The target was a type II toxin-antitoxin system HicB family antitoxin from Levilactobacillus.

Target sequence: MLPSLLVYPVILHKETVGGFSVEVPDIGWTQGDDPADALAMAQDLIGTALAGEDTVPPATPFDQIEVSAPDMKALVSIDLELFCRQHPVMVRKHVSIPDYLNDLGIERGINFSKLLTEALHLRLDA

Starting minibinder: MSDKRRLDVDIYYDERSGSYVVDIRNRGGRIHRIVSRPLLSQEEKKRRFAAIPSLRRFFDVDFRVH

Here is the predicted structure of the unmutated complex.
Amino acid sequence: MLPSLLVYPVILHKETVGGFSVEVPDIGWTQGDDPADALAMAQDLIGTALAGEDTVPPATPFDQIEVSAPDMKALVSIDLELFCRQHPVMVRKHVSIPDYLNDLGIERGINFSKLLTEALHLRLDA
Amino acid sequence: MSDKRRLDVDIYYDERSGSYVVDIRNRGGRIHRIVSRPLLSQEEKKRRFAAIPSLRRFFDVDFRVH
Repeated sequence: MLPSLLVYPVILHKETVGGFSVEVPDIGWTQGDDPADALAMAQDLIGTALAGEDTVPPATPFDQIEVSAPDMKALVSIDLELFCRQHPVMVRKHVSIPDYLNDLGIERGINFSKLLTEALHLRLDA
Repeated sequence: MSDKRRLDVDIYYDERSGSYVVDIRNRGGRIHRIVSRPLLSQEEKKRRFAAIPSLRRFFDVDFRVH
């Protein structure tokens, strides 16, 4: 049982020009090329909007949403913790290292950020 | 009672791909990107986004059209 999963309703509308408009009543709006892409885009939108937040909008009850053909309604779930790991953002860190290692690293063309990230992945088993 | 979440919405034309792009960025820097397929006008995209009722209640949204 994963109590951290969030579920939001979405509404898919097929556009006359092709593709789908995706309304997420509690979050926003996005688009998709087909129904599978539309649902993936809705999940990504929800994750992006809510990532890093300690509170979230309450979900509109699914039964409250009324649609007429050709529109469709669906439920989209998201694990925000997993989403954040799958979509990291870069942060800046101010670090001190021995000057001789800095000088050698620069001379050898070391990407210090990449090296640090790789070391953290290994150490944190991420 | 909670802090409003910030969303920055940029709507622009990418000349290299020939597509209209909508970038929705949260305050943490994560981006949701829509490449316009189908080609909705910039005003129609803004109108659809702005029509979502919860945006005004739970989000502080800044629209920029380029």

All structures and effects on binding were computed rather than measured, so they may be mistaken.

Due to R30T, the predicted interaction was severely undermined. R30, on the binder's third strand, had lain against target A51, C84 and V89 and hydrogen-bonded to the backbone of target H87. The mutant could not be placed reliably, but threonine was probably too short to reach these partners.

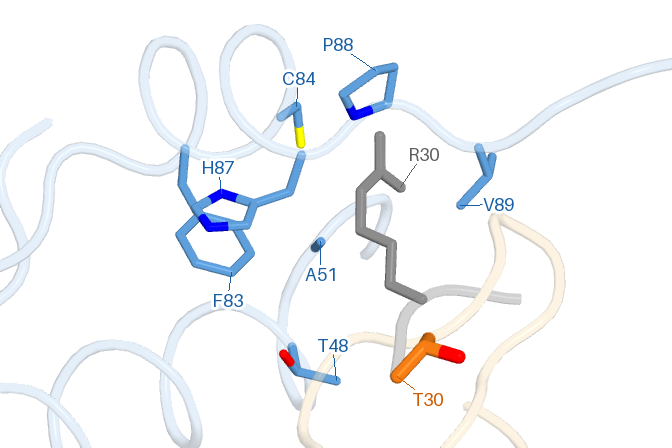
R30T overlaid on the earlier pose, with the old side chain gray, the new one orange and target residues, including A51, C84, H87 and V89, blue. Each close-up shows one of several predicted models, with close polar atoms joined by dashes; the description keeps to bonds found in a majority of the models.

With P53E in place, the binder was predicted to roughly match the starting design, which was retained. This loop proline had only grazed target P25, and glutamate found no lasting partner. Elsewhere, target W29 lost binder L40 and K45 but gained binder A51, among shifts that apparently balanced out.

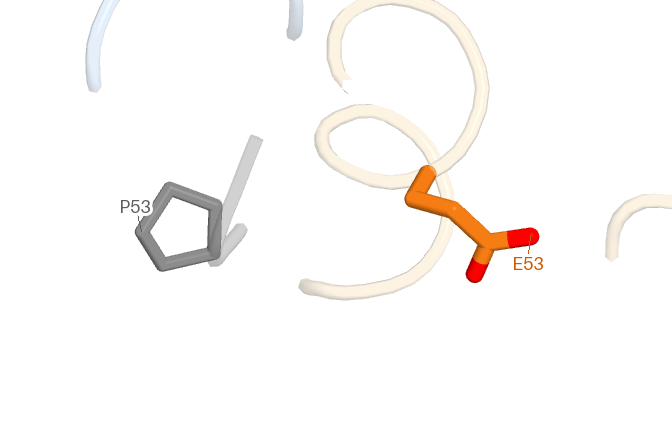
P53E, with the old binder overlaid on the new pose and no target residue near enough to draw.

Introduced together, R30I and P38A gave a greatly compromised predicted affinity, with no dependable pose. They removed the arginine that reached target H87 and a loop proline that rested on target E15 and V17. Losing R30 was the likelier cause, although the two changes were not separated.

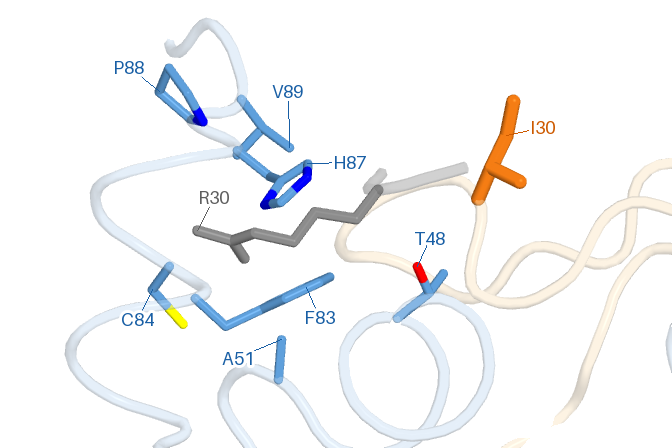
R30I overlaid on the earlier pose, near target A51, C84, H87 and V89.

The next mutant carried R30Q, and its computed standing was below the starting design. Glutamine kept the hydrogen bond to target H87 and the contact with V89, but lost target A51 and C84, while binder N26 and I52 also shed contacts. A fairly long polar side chain seemed to do part of arginine's job, which would explain the milder penalty than with threonine.

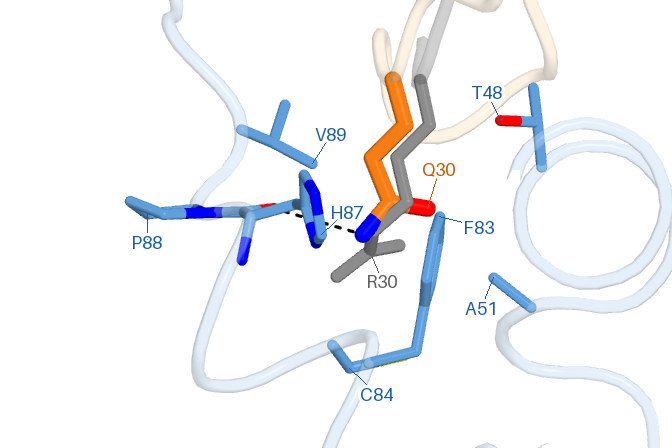
R30Q beside target A51, C84, H87 and V89.

The binder was changed by S36Y and I52V, and predicted binding was impaired. On the third strand, S36 had brushed target Q31, whereas tyrosine made no stable contact. In a loop, I52 had sat against target E23, P25 and G28, whereas valine here only skimmed the last two. Neither change could be blamed alone.

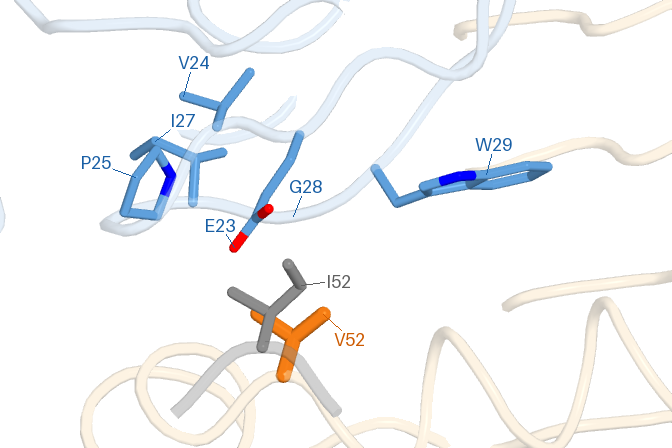
I52V beside target E23, P25, G28 and W29.

As far as modelled binding went, R33Y was highly detrimental and left the pose uncertain. R33, on the third strand, had made only glancing contact with target M41, so its contacts did not explain the loss.

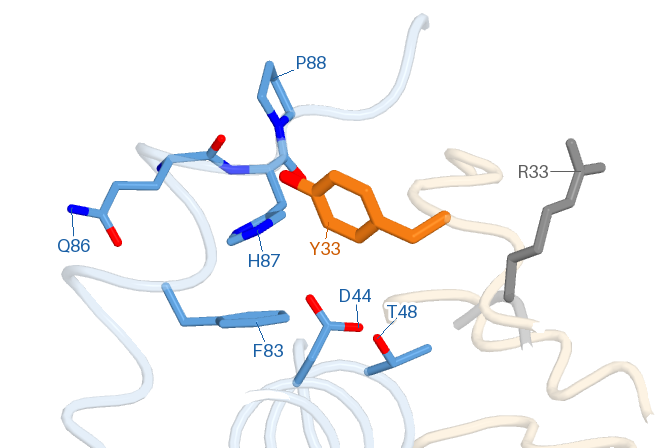
R33Y overlaid on the earlier pose, near target D44, T48, F83 and H87.

R37T and P38I left the predicted interaction essentially undisturbed and were not kept. In this binder loop, threonine gave up faint contacts with target Q31 and D33. Isoleucine stayed on target V17 and exchanged E15 for G18 and G19, apparently an even trade.

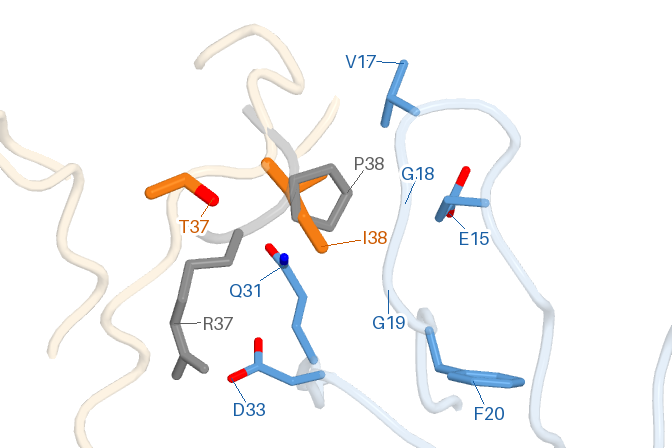
P38I and R37T near target E15, V17, G18, G19, Q31 and D33.

With F58N in place, the binder was predicted to outperform the starting design, and it became the best design so far. The loop phenylalanine had rested on target P57 and P58. Asparagine kept P57 and added a hydrogen bond to the backbone of target D26, while binder R5 also reached P57. A small amide able to pair with the backbone may have suited this spot better than an aromatic ring.

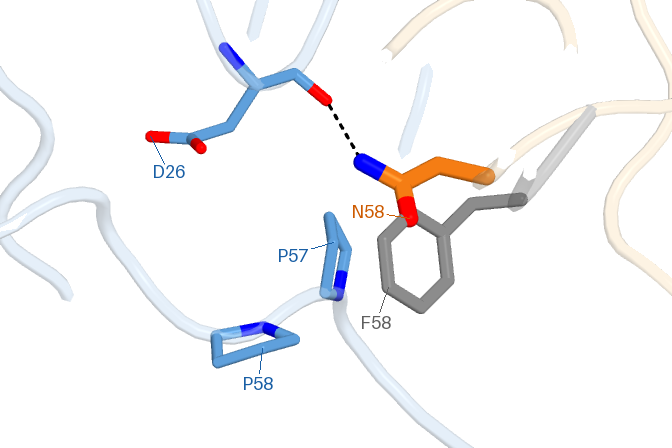
F58N beside target D26, P57 and P58.

Introduced into this new design, N26L and H32N sharply reduced the expected affinity, and no trustworthy pose emerged. N26, on the second strand, had hydrogen-bonded to the backbone of target T48 and A51, which a leucine side chain cannot do. H32, on the third, had nestled among target T30, M41, D44, L45 and T48, hydrogen-bonding to T30, D44 and the L45 backbone. Asparagine might have filled that site poorly, so either change could have been responsible.

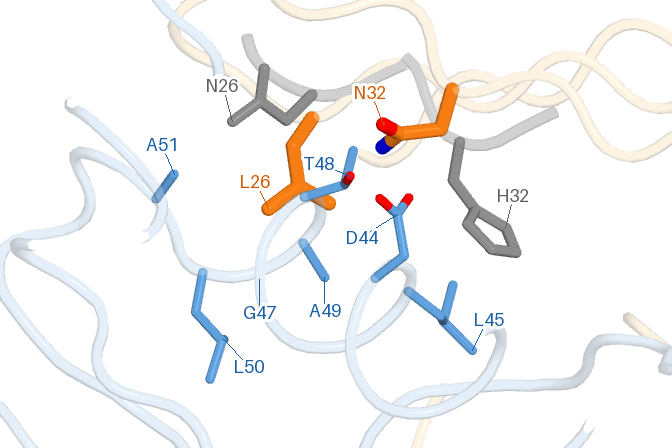
H32N and N26L overlaid on the earlier pose, near target D44, L45, T48 and A51.

The binder next received R37K and I52V, and predicted binding was enhanced, so both were carried forward with F58N. Loop position 37 had no persistent target contact before or after. At position 52, valine kept target G28 and exchanged E23 and W29 for P25. Binder I34, K45 and F49 gained contacts with target M41, Q31 and G28, respectively, suggesting a wider resettling. Since I52V had also appeared in a losing pair, its value seemed to depend on what accompanied it.

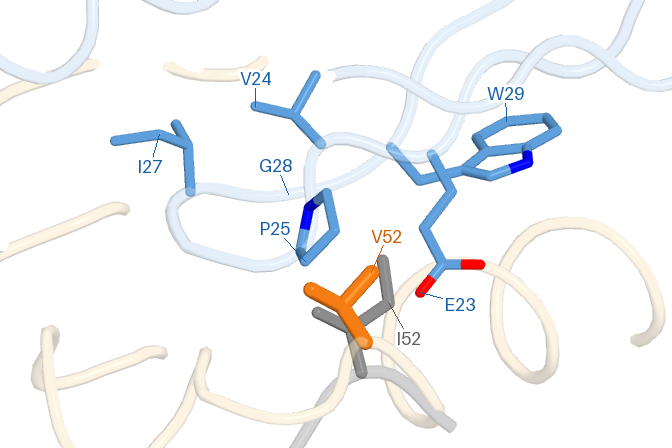
I52V among target E23, P25, G28 and W29.

For predicted binding, R30K with L55E was strongly detrimental, and the mutant had no reliable placement. Lysine preserved the charge but lacked the flat guanidinium group that may have suited the site by target H87. Glutamate put a charge on a loop that had lightly touched nonpolar target P25 and I27. Either could have hurt.

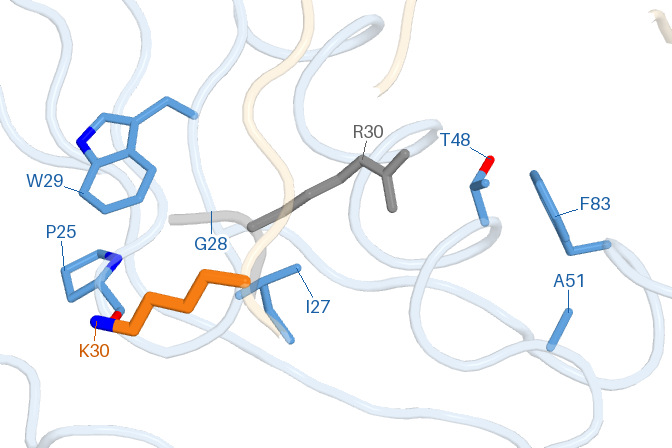
R30K, with target residues including T48, A51 and F83.

Due to I31Q and L39M, the modelled interaction was badly undermined, leaving no convincing pose. I31, on the third strand, had scarcely met target D44 and T48, and L39, in a loop, had leaned on target V17 and G18. These modest contacts did not account for so large a loss.

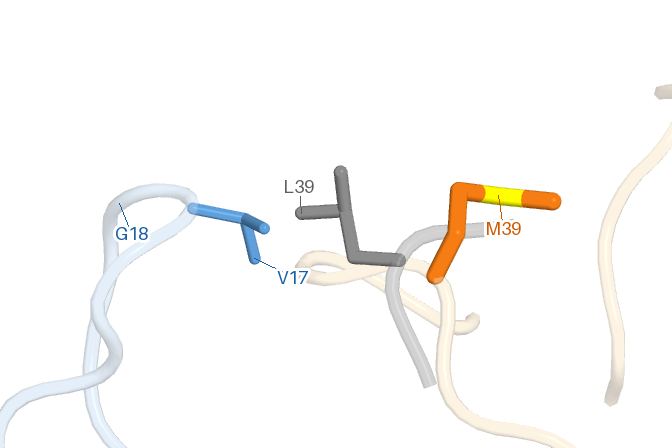
L39M beside target V17 and G18.

With N26K and S54A in place, the binder was predicted to fall far short of the best design so far. Lysine formed a salt bridge with target E53 and a hydrogen bond to the A49 backbone, but gave up asparagine's bonds to target T48 and A51. Loop position 54 lost its backbone hydrogen bond to target P25, and binder I34, K45 and F49 lost some packing. The new salt bridge apparently could not compensate.

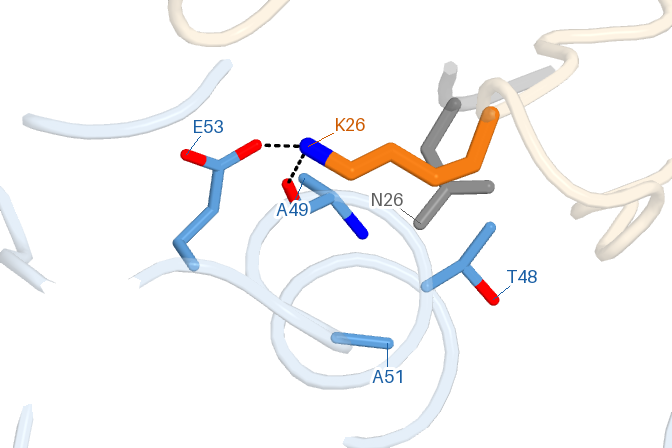
N26K beside target T48, A49, A51 and E53.

Introduced alone, L39K roughly conserved the predicted affinity and was not adopted. Leucine had lain on target V17 and G18, whereas lysine only brushed V17. Neighbouring binder P38 picked up target G19 and Q31, perhaps making up the difference.

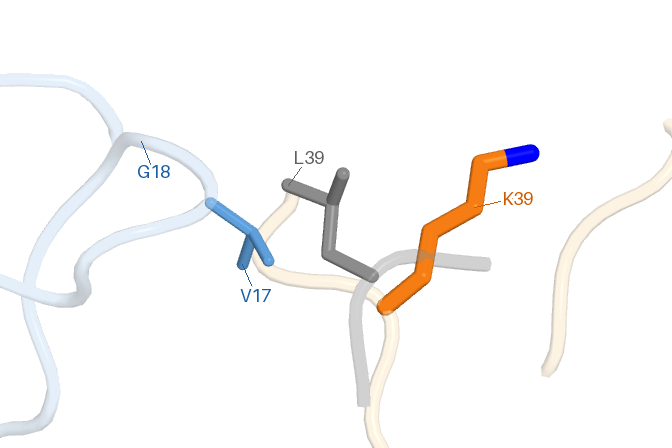
L39K beside target V17 and G18.

Another mutant combined R5Y and L40I, and its computed standing was far below the best design so far. Both positions lay in loops. Tyrosine kept arginine's partners, target E53, T55, V56 and P57, and added a hydrogen bond to the V56 backbone, but removed a positive charge near E53. Isoleucine left target W29 and hardly reached E15, while binder K45 lost its bond to target Q31. Extra contacts at one position thus did not guarantee a better design.

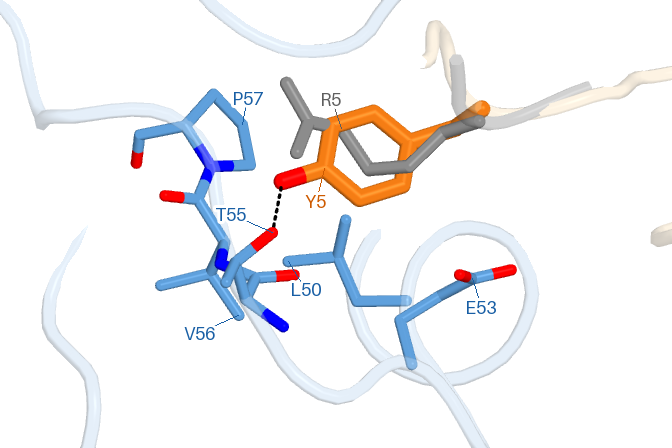
R5Y beside target E53, T55, V56 and P57.

The binder was changed by L40F and K45L, and what followed was a predicted gain in binding, so both were kept. Position 40 moved from target W29 to E15 and Q31. Leucine at 45, in the binder's helix, stayed on target W29 but gave up lysine's hydrogen bond to Q31. A nonpolar neighbour for the tryptophan and a broad ring alongside may have improved the fit, though neither change was tested alone.

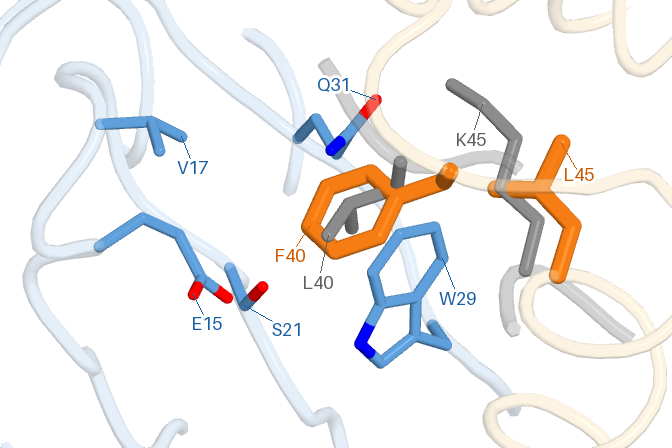
L40F and K45L near target E15, W29 and Q31.

This mutant was the best overall. It carried R37K, L40F, K45L, I52V and F58N, had a confidently modelled interface, and was predicted to bind far better than the start.

Final design: MSDKRRLDVDIYYDERSGSYVVDIRNRGGRIHRIVSKPLFSQEELKRRFAAVPSLRRNFDVDFRVH

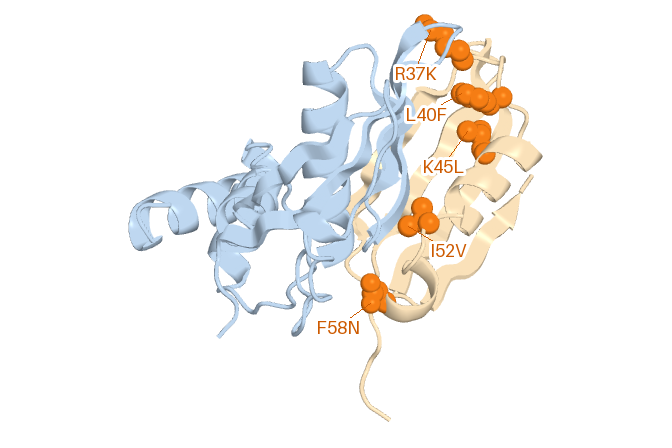
The final complex, with the target pale blue, the binder pale orange and the side chains that differ from the start as orange spheres.

Taken together, the predictions favored polar binder side chains that both packed and hydrogen-bonded to the target's backbone. The clearest case was arginine at 30, reaching target H87, followed by asparagine at 58, bonding to target D26. Asparagine at 26 and histidine at 32 held the target helix around T48, and arginine at 5 held the loop around T55, although these were changed only in pairs.

The favored design also placed nonpolar binder I34, L45, F49 and V52 around target W29, with aromatic F40 nearby and R48 forming a salt bridge to target E15. Binder L7, I24 and F59, never varied, covered nonpolar target residues including L45, A49 and L50. Binder loop positions 37, 38, 39 and 53 tolerated some substitutions. The predictions argued against shortening R30, putting tyrosine at 33 and, less directly, trading away the hydrogen bonds of N26 and H32.